# Shaping a minibinder for a putative metal-dependent hydrolase

The target is a putative metal-dependent hydrolase from Acidobacteriota. Its binding site is a mostly helical surface, where small alanine and glycine residues lie among larger polar and charged side chains. The binder is a 79-residue miniprotein that meets these helices mainly through its strands.

Target sequence: MSADPRYPVGRFERPKTCTVAERADRIATLAALPGELRALIEPLDAAALERRYRPEGWTVRQLVHHLADSHLNAYIRTKFCLAEDTPTVKTYDEAVWAKMPDYNAPVDISLVLLDGLHQRWVALLRALPEASFQRAVRHPEWGLMPLDHLLAQYAWHSRHHTAHIRAALAS

Starting binder sequence: GFEEKKAPLKKVAEEVAKELLSKGKISEKAKIEYEGEEINVLAYIFPFYLDGKNLVEVNFFELDSNGVTQIARIIVKED

Every structure and every effect on binding described here comes from computation rather than experiment.

At the start, the binder's second strand carries Leu42, Tyr44, Phe46 and Phe48 across two target stretches, Ala31 to Ala39 and Asp115 to Arg126. On its third strand, Phe61 and Leu63 cover part of the first stretch, while Glu57 forms a salt bridge with target Arg126. Each variant is compared with its parent sequence, the best design up to that point.

## The third strand and its surroundings

Ile26His + Phe61Thr sharply decreases predicted affinity. In the parent sequence, binder Ile26 reaches from a loop to target Asp115, and binder Phe61 lies over target Ala32, Gly35 and Glu36. The variant cannot be placed reliably on the target. Both changes trade hydrophobic surface for polarity, so either could be responsible.

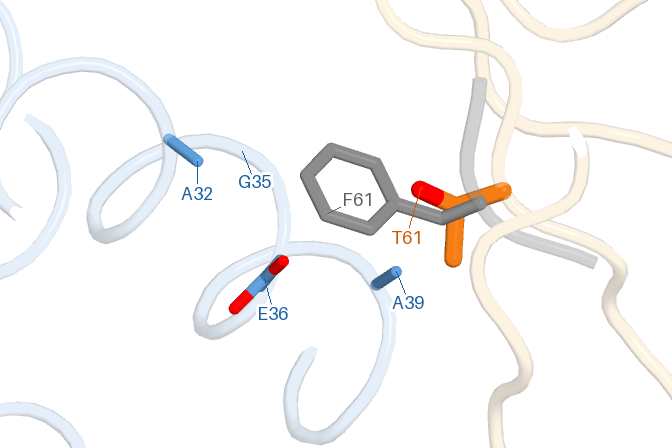
Phe61Thr beside target Ala32, Gly35, Glu36 and Ala39, with the old side chain in gray, the new one in orange and target residues in blue. Here and below, any dashes link polar atoms that lie close in one sampled model; the discussion ignores those that don't recur across predictions.

Leu42Arg + Phe61His is predicted to destabilize the complex greatly. Binder Leu42 originally rests against target Arg38 and Ala39, so an arginine here might meet a like charge, while histidine makes the ring at binder position 61 more polar. With no dependable bound structure, these explanations remain inferences.

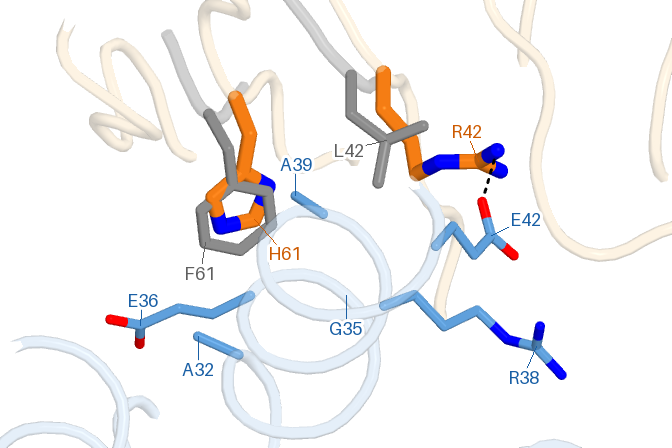
Leu42Arg and Phe61His near target Ala32, Gly35, Glu36, Arg38 and Ala39.

With Pro47Asn + Phe61Asn, predicted affinity falls steeply. Binder Pro47 touches target Gln119 in the parent, but the variant's binding arrangement is uncertain. All the variants so far remove binder Phe61, which suggests, without isolating it, that a flat nonpolar ring suits the shallow surface around target Gly35.

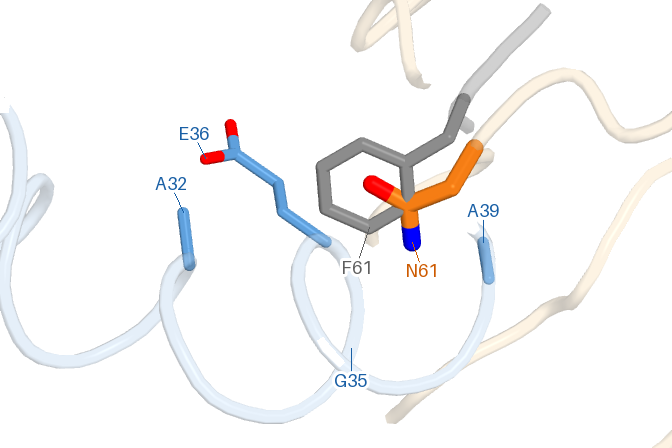
Phe61Asn facing target Ala32, Gly35, Glu36 and Ala39.

## The second strand and neighboring side chains

Ile26Leu + Pro47Val increases predicted affinity and becomes the parent sequence. Binder Leu26 keeps the contact with target Asp115 and also reaches Gln119. Binder Val47 makes a backbone hydrogen bond to that glutamine, and binder Phe46 gains contact with target Pro34. Unlike proline, valine has a backbone NH to donate, a plausible advantage here, although the leucine may also contribute.

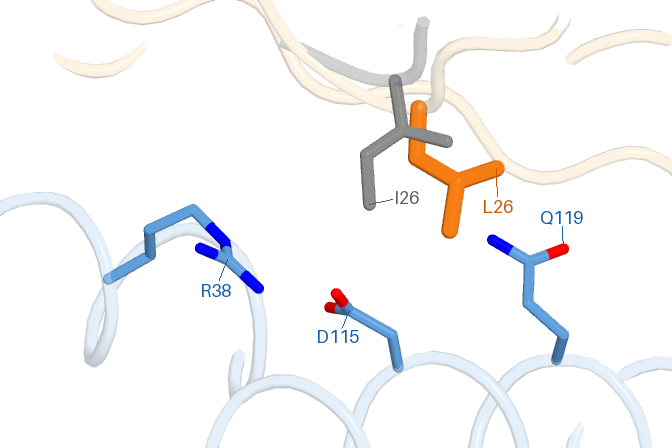
Ile26Leu with target Arg38, Asp115 and Gln119.

Phe46Trp + Leu50Ile brings a large decrease in predicted affinity. In the parent, binder Phe46 sits among target Ala31, Pro34, His118, Gln119 and Val122, whereas binder Leu50 only grazes target Arg126. No reliable complex emerges for the variant, perhaps because tryptophan is too bulky for the space between the helices.

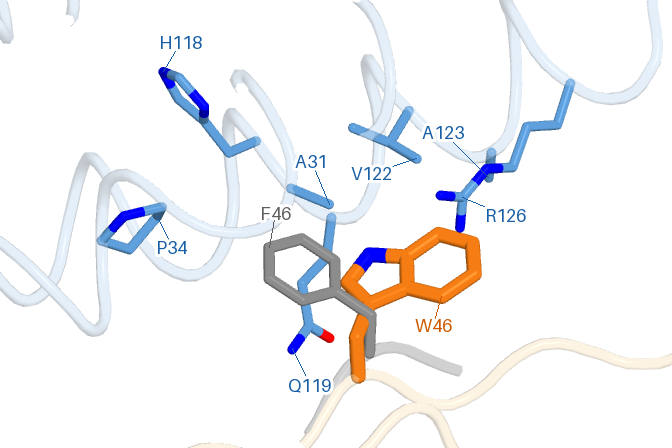
Phe46Trp among target Ala31, Pro34, His118, Gln119 and Val122.

Leu50Ile + Phe61His is predicted to destabilize the complex. Binder Ile50 makes fuller contact with target Arg126, binder His61 keeps the phenylalanine's partners, and binder Val68 gains target Glu36. These contacts do not explain the loss, though burying a more polar ring may carry a cost. Because Leu50Ile allows a defined complex here, tryptophan looks the likelier problem in the previous variant.

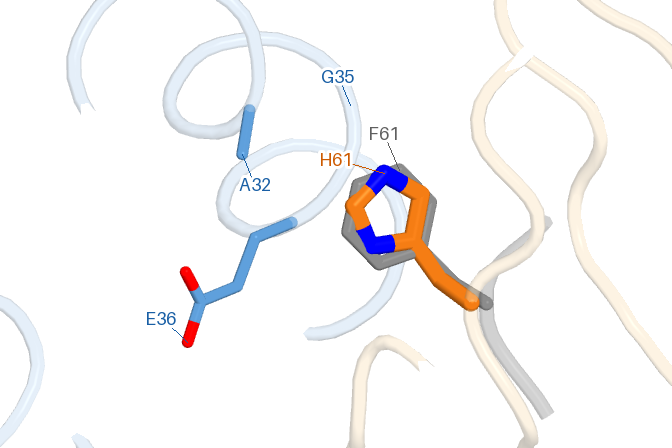
Phe61His over target Ala32, Gly35 and Glu36.

For Tyr44Val + Ile45Phe, predicted affinity decreases sharply. Binder Tyr44 normally lies against target Pro34, Gly35 and Asp115 and hydrogen-bonds to the aspartate, while binder Ile45 makes a backbone hydrogen bond to target Gln119. The variant has no trustworthy placement. Valine lacks both the reach and the hydroxyl of tyrosine, a possible cause that cannot be separated from the added bulk next door.

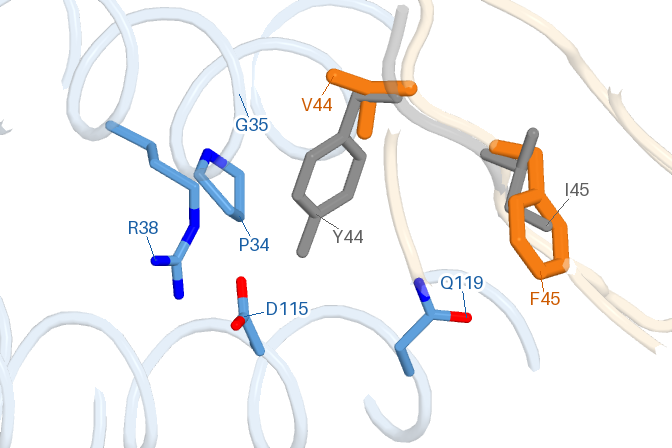
Tyr44Val and Ile45Phe, overlaid on the parent's pose, near target Pro34, Gly35, Asp115 and Gln119.

Phe46Glu + Val47Pro lowers predicted affinity. Binder Glu46 touches target Ala31 and hydrogen-bonds to the backbone of Gln119, but gives up target Pro34, His118 and Val122. Target Gln119 also loses its backbone hydrogen bonds with binder positions 45 and 47 and its contact with binder Leu26. A charge in a partly nonpolar space and a proline in the strand could both be unfavorable.

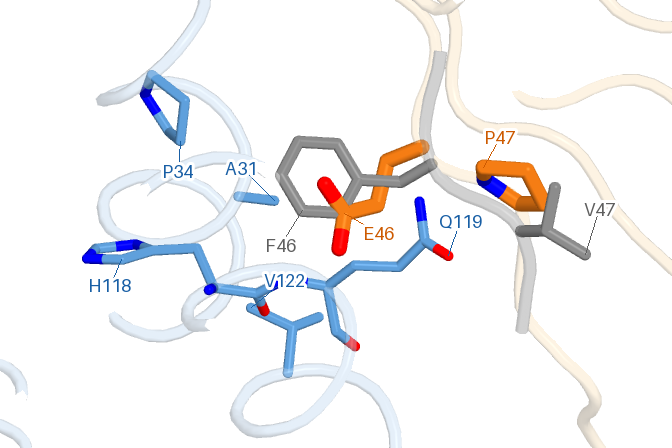
Phe46Glu and Val47Pro beside target Ala31, Pro34, His118, Gln119 and Val122.

## The first strand at the rim

Lys29Arg + Lys77Pro is predicted to stabilize the complex, and both changes are carried forward. Binder Lys29 hardly reaches target Glu42, whereas Arg29 forms a salt bridge with it, plausibly helped by arginine's longer reach and broad charged group. Binder position 77 has no persistent target contact before or after. The salt bridge is the visible explanation, but an indirect effect of the proline remains possible.

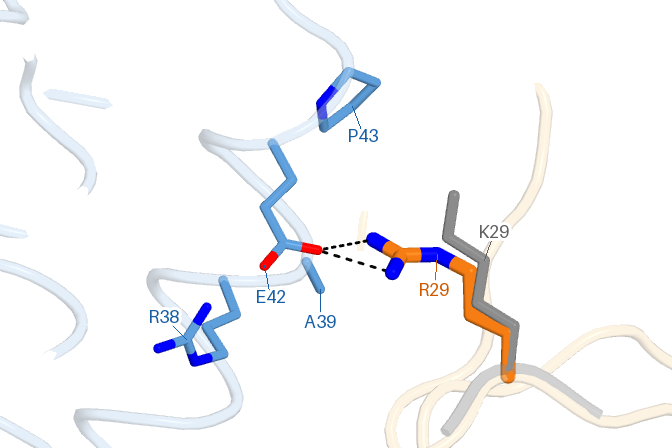
Lys29Arg near target Arg38, Ala39, Glu42 and Pro43.

## The sheet face across both helices

Phe48Tyr + Leu63Ile decreases predicted affinity. Binder Tyr48 meets target Ala123 and Arg126 just as phenylalanine does, and binder Ile63 stays on target Ala39. The unchanged partners leave the result unexplained. Even an added hydroxyl or a shifted branch point may matter.

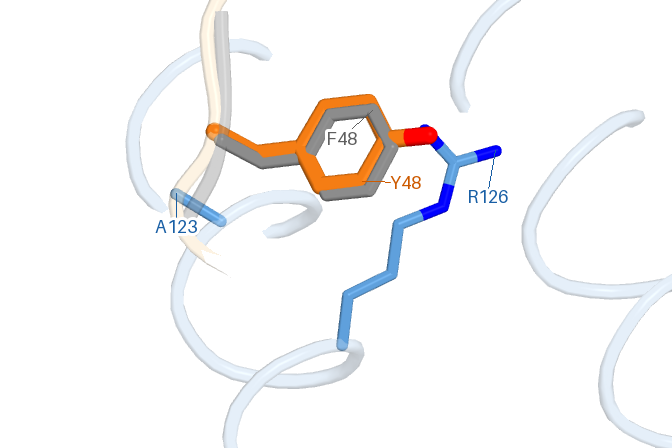
Phe48Tyr against target Ala123 and Arg126.

Phe46Tyr + Phe48Ala is predicted to destabilize the complex strongly. Binder Tyr46 retains the old ring's contacts and adds a hydrogen bond to the backbone of target Ala31. Binder Ala48, however, no longer holds target Ala123 or Arg126. The lost packing probably outweighs whatever the new bond offers.

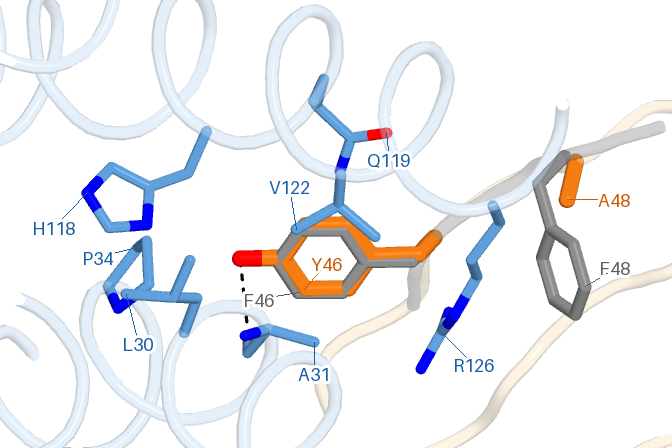
Phe46Tyr and Phe48Ala with target Ala31, Pro34, His118, Gln119, Val122 and Arg126.

With Phe46Val + Gln70His, predicted affinity increases, giving a new parent sequence. Binder Val46 keeps target Ala31, Gln119 and Val122 while releasing Pro34 and His118. Binder His70, like the glutamine before it, only brushes target Ala32, but binder Asn59 now settles against that alanine. Valine favors strands, and its smaller size may let the sheet seat better, though neither change is tested alone.

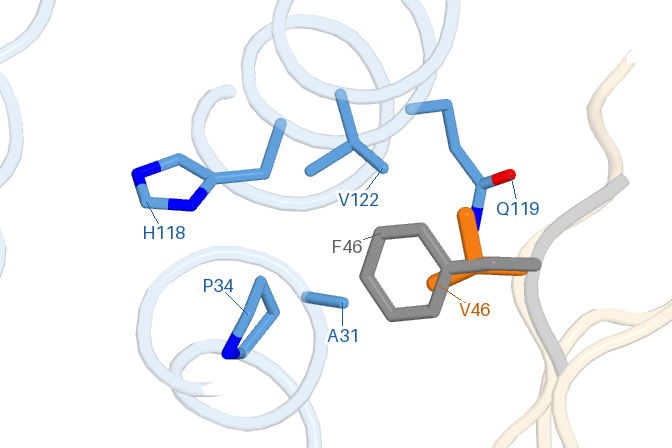
Phe46Val among target Ala31, Pro34, His118, Gln119 and Val122.

Ile45Leu + Phe48Glu causes a large drop in predicted affinity. Binder Leu45 preserves the backbone hydrogen bond to target Gln119, and binder Glu48 forms a salt bridge with target Arg126. Yet the glutamate misses target Ala123, and binder Val46 loses target Val122. An extra charge pair seems a poor substitute for this nonpolar packing.

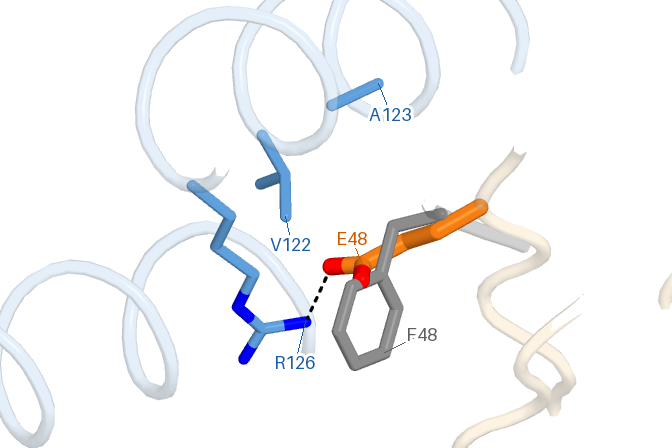
Phe48Glu beside target Val122, Ala123 and Arg126.

Phe48Leu + Leu63Lys is expected to destabilize the complex severely. Binder Leu48 keeps target Arg126 but not Ala123, and binder Lys63 contacts target Pro43 instead of Ala39. Binder Phe61 exchanges target Ala32 for Ala39, while binder Val46 and Asn59 lose target Val122 and Ala32, respectively. Such scattered losses suggest that the sheet sits differently on the helices.

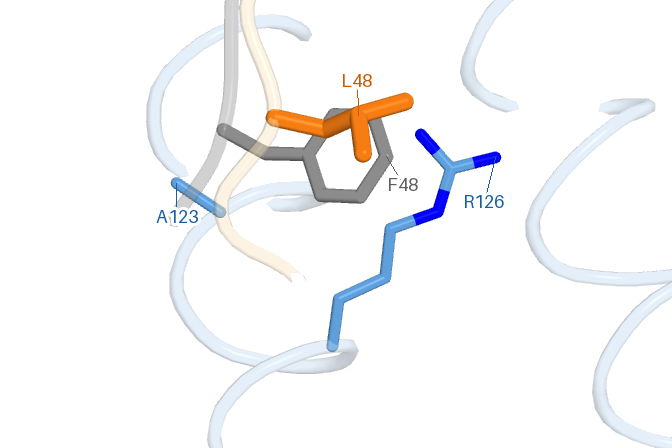
Phe48Leu next to target Ala123 and Arg126.

Leu26Met + Leu63Tyr decreases predicted affinity. Binder Met26 retains the leucine's contacts with target Asp115 and Gln119. Binder Tyr63 makes no lasting target contact, and binder Phe61 picks up the vacated target Ala39. Tyrosine may fit poorly over this alanine, although a cost from methionine cannot be excluded.

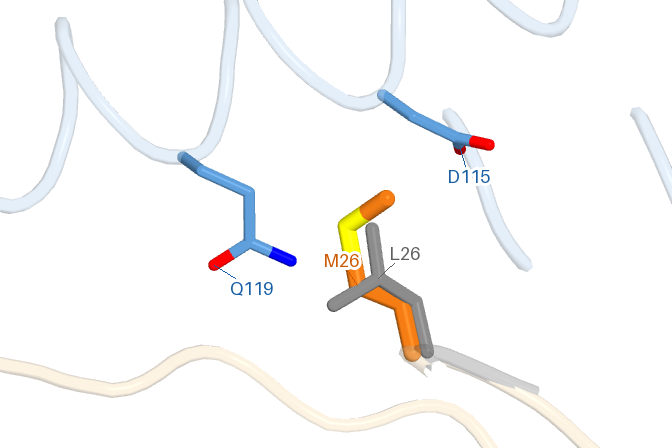
Leu26Met beside target Asp115 and Gln119.

## The whole interface

The best design carries Ile26Leu + Lys29Arg + Phe46Val + Pro47Val + Gln70His + Lys77Pro, and its predicted affinity is far higher than that of the starting binder.

Final binder sequence: GFEEKKAPLKKVAEEVAKELLSKGKLSERAKIEYEGEEINVLAYIVVFYLDGKNLVEVNFFELDSNGVTHIARIIVPED

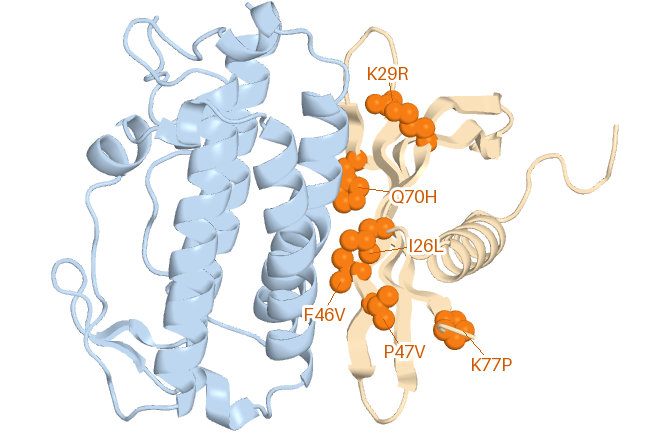
The final complex, with the target in pale blue, the binder in pale orange and side chains that differ from the start as orange spheres.

The predictions favor a sheet that lays nonpolar side chains over the target's small helical residues. Binder Phe61 covers target Ala32 and Gly35, binder Phe48 spans target Ala123 and Arg126, and binder Leu42, Leu63 and Val68 gather around target Ala39. Between the helices, binder position 46 does best with a compact valine, and binder Tyr44 combines ring packing with a hydrogen bond to target Asp115.

Around target Gln119, the favored design has a leucine at binder position 26 and backbone hydrogen bonds at positions 45 and 47. Its salt bridges join binder Arg29 to target Glu42 and binder Glu57 to target Arg126.

Because the changes come in pairs, preferences at single positions are inferences. With that caution, the predictions argue against polar residues at binder position 61, replacing Phe48 or Leu63, shortening Tyr44, arginine at 42, proline at 47, and tryptophan or glutamate at 46. They favor a new hydrogen bond or salt bridge when the surrounding packing survives.